Mutating a nanobody against a DUF4926 protein

The nanobody covers a surface formed by a helix, strands and the C-terminal tail of its target, a DUF4926 domain-containing protein from Sphingobacteriaceae. Hydrophobic and charged side chains lie close together there.

Target sequence: MITINDNLPTSTLLELKVGDEITDGNTQSGTIKNIEISETDEFLMFIFQLEKQHLTVKKLKQVC

Starting nanobody: AVQLQASGGGFVQPGGSLRLSCAASGFTSDSVLMGWFRQAPGKEREFVSAILWSDGIPYYADSVKGRFTISRDNSKNTVYLQMNSLRAEDTATYYCAAIQLNIPGAGGFFQYWGQGTQVTVSS

This is the structural model for those sequences.
């Protein structure tokens, strides 16, 4: 089970898949049912859909 | 329809180098994350590297950081994975994969997958 927060590296988020168990570190946890990623000029947004809720991580894009 | 064509695998000695290529077609926007996964027999598929098509920002798994370099050739719609300092544990089938970002309701993570290309590192 992986704790999802804004401190996880983007490479770790990219390893997650449907069927993995995740938690927000509090009372919310569950199995990933779907993953969506959106991109803006500054951010990647990961949306992990669970059974009844979703967890969102927003990662700043960085130019090398 | 999106199509991905992977090539460049082969047999190499430990410490050697290979360069994988993945040619892409059929994307409807430039908001694409494209990269490589690998799977050894009896193991789960694992993330290797990805590059944002829009900005060229690369991402690497810790196991390959410093040894592999992902790049994109804008003129050819092709992504490359330069693999240096290869080790026996890098032996796997390597899959090019892609996802179009900002598409609501799309199921799964990486949606598009090329044919695997075999990389074998052995003395």
């Amino acid at each position: 089970m992986i704790t999802i927060n804004d401190n996880l590296p983007t490479s770790t988020l990219l390893e997650l898949k449907v069927g993995d168990e995740i938690t927000d570190g509090n009372t919310q946890s569950g199995t990933i049912k779907n993953i969506e990623i959106s991109e803006t000029d500054e951010f990647l947004m990961f949306i992990f859909q669970l059974e009844k809720q979703h967890l969102t991580v927003k990662k700043l894009k960085q130019v090398c | 329809a999106v199509q991905l064509q992977a090539s460049g695998g082969g047999f190499v000695q430990p410490g050697g180098s290979l360069r994988l290529s993945c040619a892409a077609s059929g994307f409807t926007s430039d908001s694409v994350l494209m990269g490589w996964f690998r799977q050894a027999p009896g193991k789960e598929r694992e993330f290797v590297s990805a590059i944002l098509w829009s900005d060229g920002i690369p991402y690497y798994a810790d196991s390959v950081k410093g040894r592999f370099t992902i790049s994109r050739d804008n003129s050819k719609n092709t992504v490359y994975l330069q693999m240096n300092s290869l080790r026996a544990e890098d032996t796997a089938t390597y899959y090019c994969a892609a996802i179009q970002l900002n598409i609501p309701g799309a199921g799964g993570f990486f949606q598009y997958w090329g044919q695997g290309t075999q990389v074998t590192v052995s003395s």

Residues are numbered sequentially along each chain, without an antibody scheme. Mutations always belong to the nanobody, whose binding loops are CDR1, CDR2 and CDR3. All structures and outcomes here are computed rather than measured, and real binding may differ.

What does S31Y+S54Y+I57Q+L101F do to the starting design? Predicted affinity is lower. Originally, binder S31 and S54 hydrogen-bond to target E39, while I57 rests on the target's tail and L101 on its I37 and E39. The variant cannot be placed reliably, so crowding by the new rings is only a possible explanation.

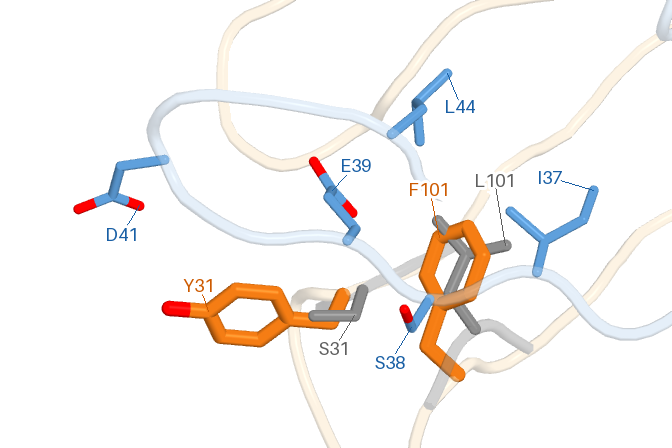
L101F and S31Y near target I37, E39 and L44, with old side chains gray, new ones orange and target residues blue. Here and below, any dashes link polar atoms that lie close in one sampled model; the text goes by what most predictions agree on, which may be fewer bonds.

How does N102L+A106L fare in CDR3? It is predicted to be neutral, and the start remains the running best. Hydrogen bonds from binder N102 to target I37 and E39, and from A106 to target N34, give way to glancing contacts. Binder P104 settles against target S38, perhaps compensating.

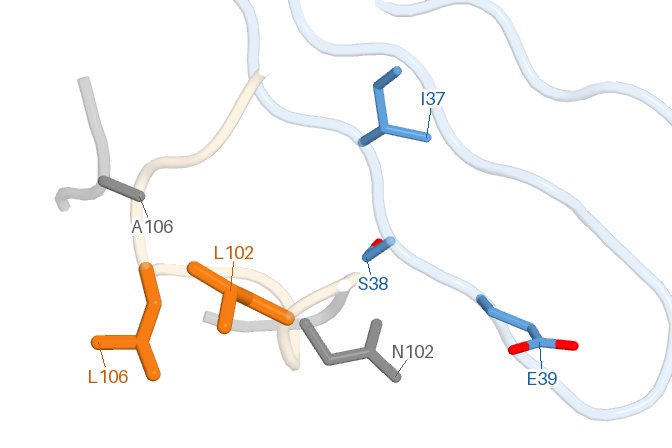
N102L and A106L beside target I37, S38 and E39.

What follows from L52N+N102Q? Predicted affinity is about the same, and neither mutation is kept. In CDR2, position 52 trades packing against target L44 and K61 for a hydrogen bond to E39. Binder Q102 pairs its backbone with target E39 instead of I37. These exchanges may roughly cancel.

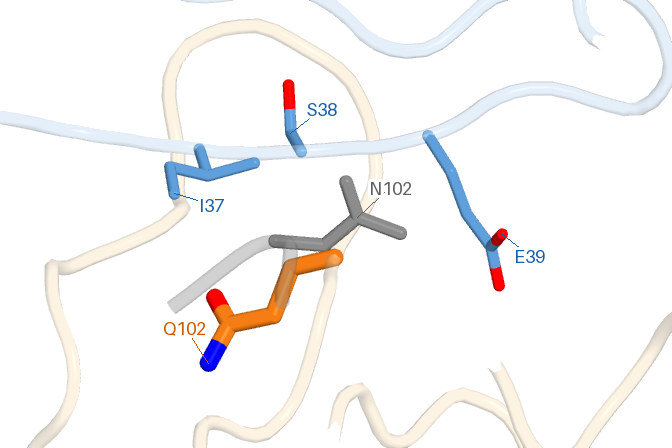
N102Q alongside target I37, S38 and E39.

How does D55I+I57F+Q100A+G108A compare? It outperforms the start in silico and becomes the running best. In CDR2, I55 lies against target K61 and Q62, giving up a salt bridge to K61 but removing a negative charge near target E39. Binder F57 covers target Q62 and V63 and now reaches C64. In CDR3, the backbone hydrogen bond at 108 moves from target N34 to I35, position 100 stays out of steady contact, and N102 loses its bond to target I37. Less repulsion and better tail coverage may both help, but no mutation is isolated.

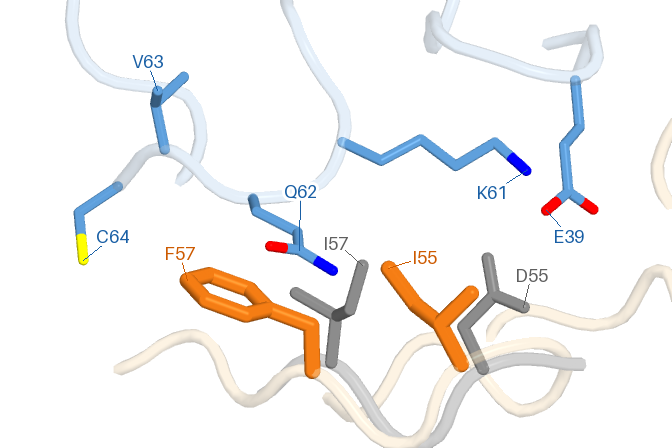
I57F and D55I with target E39 and K61 through C64.

What happens with I55T+F57V+Y59I, all in CDR2? There is a predicted gain, and this design becomes the running best. Binder T55 keeps contact with target K61, V57 lets go of target V63, and I59 meets target T10, S11, L14 and C64, losing tyrosine's hydrogen bond to the K61 backbone. Framework F47 gains a backbone hydrogen bond to target E15, while framework E44 loses a salt bridge to target K17. These mixed changes do not clearly explain the gain.

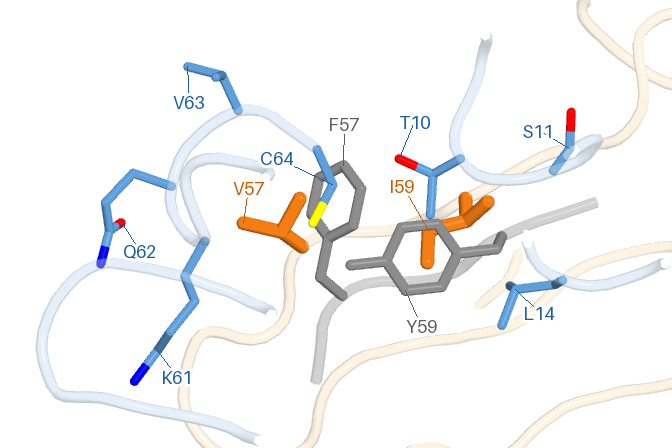
Y59I and F57V near target T10, L14, Q62 and C64.

And with V57F+I59Y? Predicted affinity is higher, making this the running best. Binder F57 regains target V63, and Y59 sits on the target helix at T10 and L14. Binder T55 adds contact with target V63 and a hydrogen bond to the Q62 backbone. Only I55T separates this design from the one two steps earlier, so threonine is favored over isoleucine here, plausibly because it can both pack and hydrogen-bond.

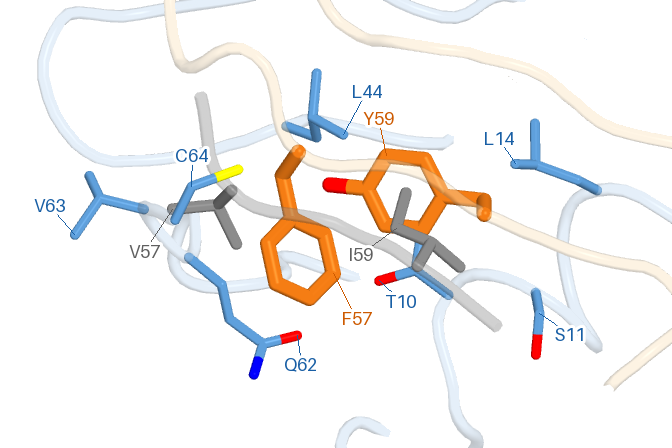
I59Y and V57F with target T10, L14 and Q62 through C64.

What is the effect of L33P+Y59W+L101V+A108V? The predicted loss is large, and the running best stands. Beforehand, binder Y59 lies on the target helix and L101 along target I37 to E39, while binder L33 and A108 only graze the surface. No dependable pose emerges afterward. Proline might distort CDR1, or tryptophan might fit poorly.

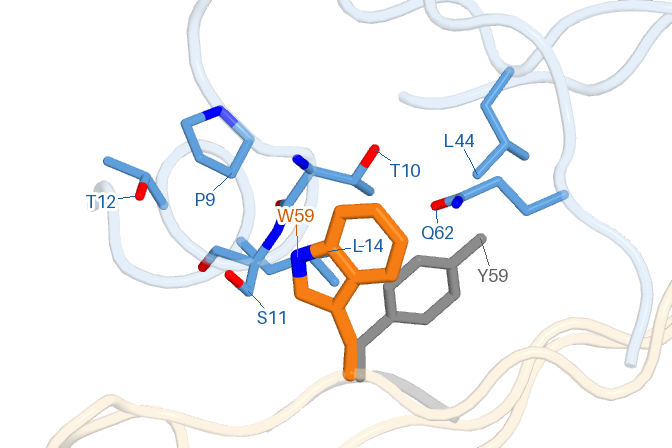
Y59W, laid onto the earlier design's pose, near target T10, L14 and L44.

Where does D30N+I103V+F109M lead? It underperforms in silico and is dropped. Binder positions 30 and 103 have no lasting target contact before or after. In CDR3, M109 keeps phenylalanine's contacts with target I35 and I37 and adds L14, so the contacts leave the loss unexplained.

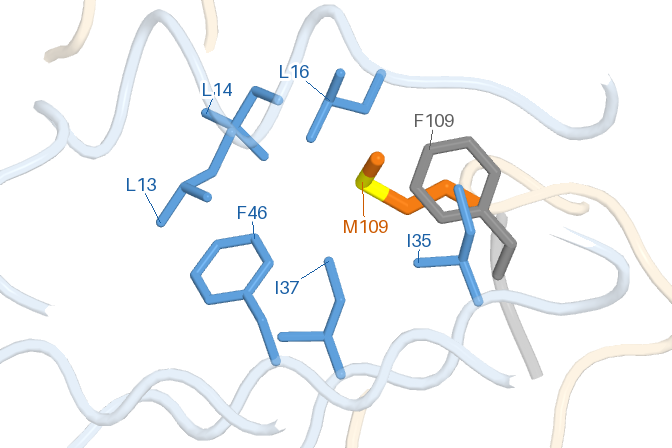
F109M among target L14, I35 and I37.

What comes of F57M+Y59W? Predicted affinity is far lower, so both are discarded. Binder M57 holds only target Q62, releasing V63 and C64, and binder T55 loses its hydrogen bond to the tail. Binder W59 hydrogen-bonds to target T10 but exchanges L14 for L44. A looser hold on both tail and helix may be responsible.

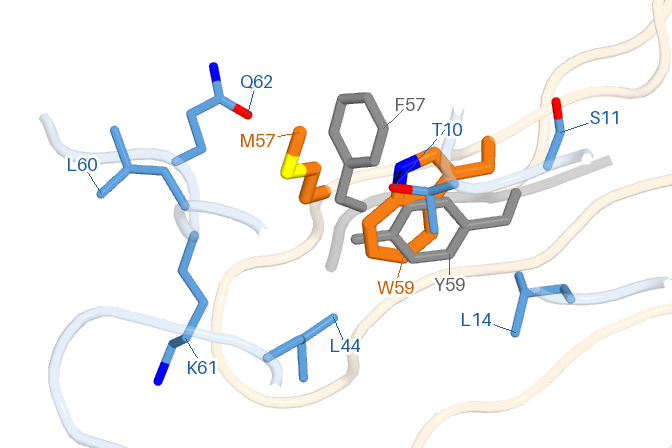
Y59W and F57M near target T10, L14, L44 and Q62.

How does S31H+L33I+G107D+F109V perform? It is predicted to be deleterious and is set aside. Binder H31 retains the hydrogen bond to target E39, while binder I33 and D107 only brush the surface. The smaller V109 still meets target I35 and I37 but probably buries less of them. Contacts lost elsewhere with target K61 and E15 may also matter.

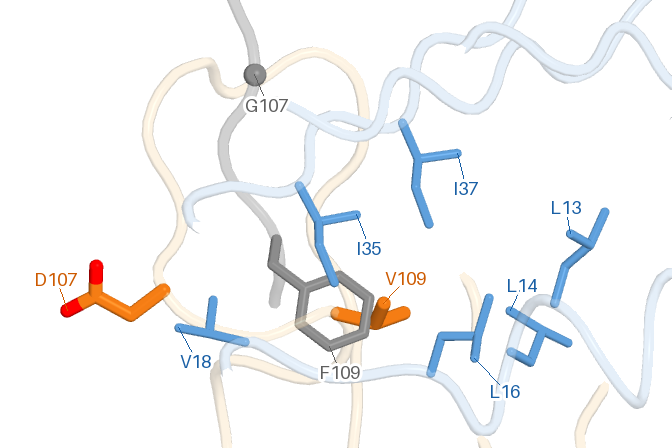
F109V and G107D near target V18, I35 and I37.

What about I99A+F109M? This pair is predicted to be neutral and is not carried forward. Shortening binder I99 removes its contact with target I37, while M109 reaches beyond target I35 and I37 to L14, L16 and F46. That wider reach, along with new hydrogen bonds from binder N102, may offset what is lost.

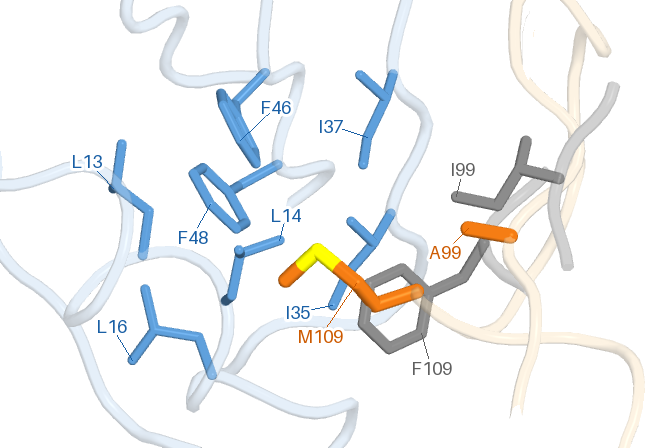
F109M and I99A with target L14, L16, I35, I37 and F46.

What does T55E+P104W+G105R+F109V bring? A large predicted loss leaves the running best unchanged. Binder E55 forms a salt bridge with target K61 but puts negative charge near E39. In CDR3, W104 and R105 make new contacts along the target strand around I35, while V109 loses target I37. The binder shifts, and its S31, L52 and F57 part from target E39, L44 and C64, respectively. Repulsion and this displacement may outweigh the additions.

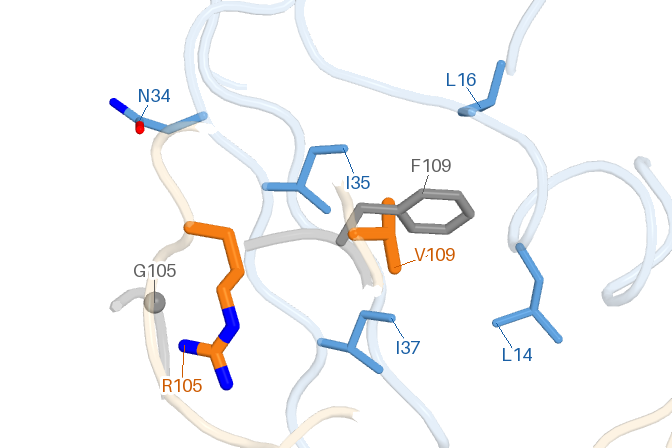
F109V and G105R near target N34, I35 and I37, with the old binder laid onto the new pose.

How does the design respond to Y59F+L101F+G107V+A108T? It underperforms badly in silico, and nothing is kept. Binder F59 adds target S11, F101 adds target L44, V107 pairs its backbone with target I37, and T108 stays peripheral. Binder T55, however, loses target V63 and its hydrogen bond to Q62. That may contribute, but the contacts hardly explain so large a drop.

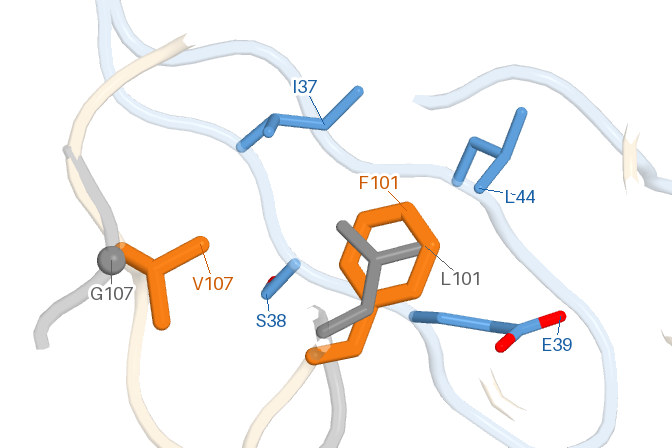
L101F and G107V beside target I37, S38, E39 and L44.

What results from T55D+F57I+A108S? Predicted affinity is much lower than for the running best, which stays. Two starting residues return: binder D55 bridges to target K61 while sitting near the like-charged E39, and binder I57 covers target K61 and Q62 but misses V63 and C64. Binder S108 makes only light contact. The outcome is consistent with repulsion at 55 and poorer tail coverage at 57.

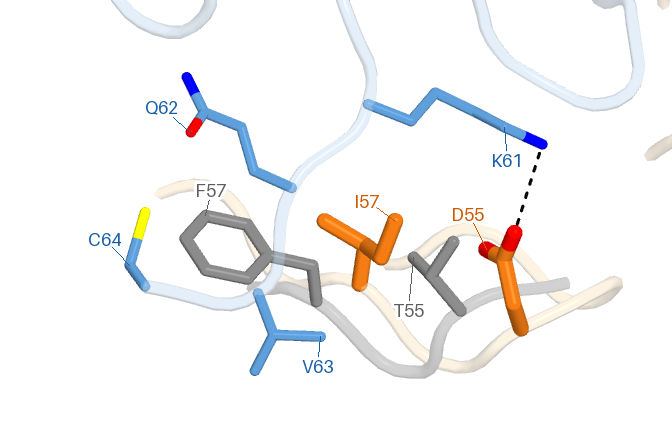
T55D and F57I with target K61 through C64.

Where does S31T+T55V+F57L leave the design? This step gives a predicted loss and is not adopted. Binder T31 no longer bonds to target E39. Binder V55, shaped like threonine but without its hydroxyl, retains only target K61, and binder L57 touches target K61 and V63 but not Q62 or C64. The pose moves, taking binder Y59 off target L14. The missing hydrogen bonds and ring may have helped position the loops.

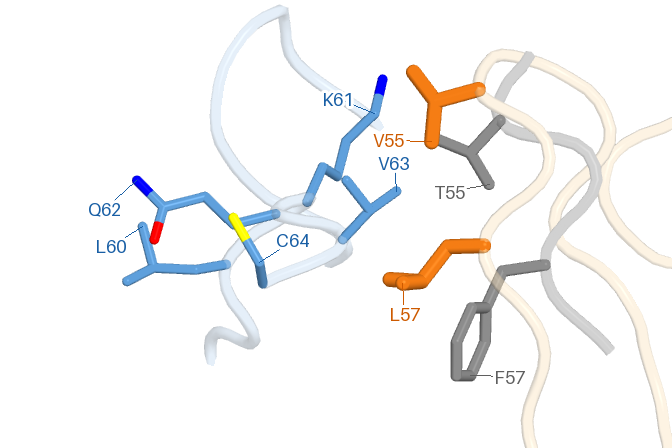
F57L and T55V near target L60 through C64.

What does I103V+F109M do? It is predicted to be deleterious, as it is alongside D30N, and is dropped. Binder V103 has no stable target contact, and M109 again adds target L14 to I35 and I37. Framework A61 and D62 lose contact with target E15, but that also happens in the neutral I99A+F109M step, so the cause is unclear.

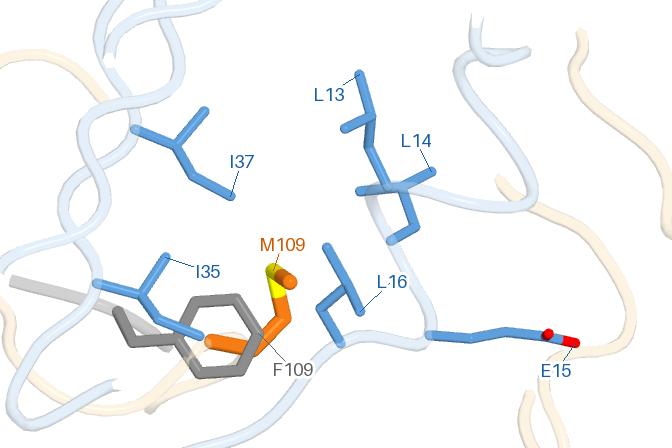
F109M with target L14, E15, I35 and I37.

How does D30G+T55S+F57S+F109N turn out? The predicted loss is large, and the running best holds. Binder position 30 remains outside the interface, S55 loses steady contact with the tail, and S57 merely skims target Q62 and V63. Binder N109 places a polar amide against hydrophobic target I35 and I37. Uncovering the tail and mismatching that patch are both plausible causes.

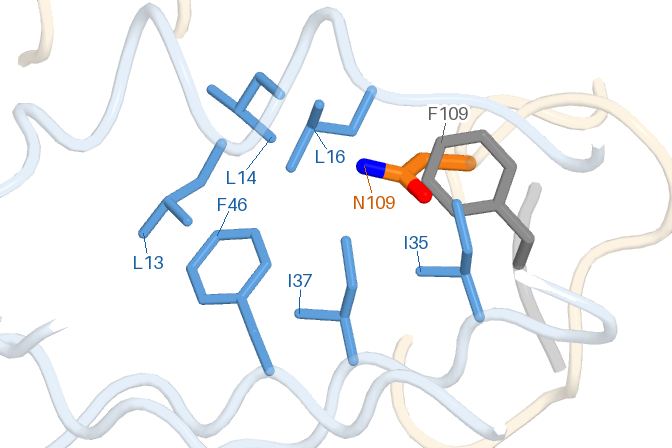
F109N among target L14, I35, I37 and F46.

The overall best design is the one reached by V57F+I59Y, differing from the start by D55T+I57F+Q100A+G108A. It far outperforms the start in silico, with moderate confidence in its modelled interface.

Final nanobody: AVQLQASGGGFVQPGGSLRLSCAASGFTSDSVLMGWFRQAPGKEREFVSAILWSTGFPYYADSVKGRFTISRDNSKNTVYLQMNSLRAEDTATYYCAAIALNIPGAGAFFQYWGQGTQVTVSS

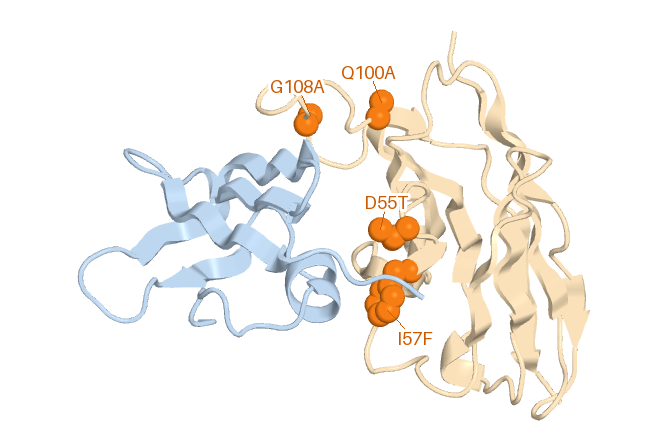
The final complex, with the target pale blue, the binder pale orange and side chains that differ from the start as orange spheres.

The predictions favor a binder whose CDR2 holds both the target's tail and its helix. That means a small, uncharged, hydrogen-bonding threonine at 55, phenylalanine at 57 across target Q62 to C64, and tyrosine at 59 on target T10 and L14. In CDR3, hydrophobic I99, L101 and F109 cover the target strand around I37. Binder S31 and S54 offer hydroxyls to target E39, while binder F47 and L52 cover target L14 and L44, respectively.

The predictions argue against an acidic residue at 55, tryptophan at 59, small or polar residues at 109, and giving up the ring at 57 once T55 and Y59 are in place. These warnings come from combined mutations, so each is tentative. Extra contacts alone do not ensure higher predicted affinity, especially when the hold on the tail loosens.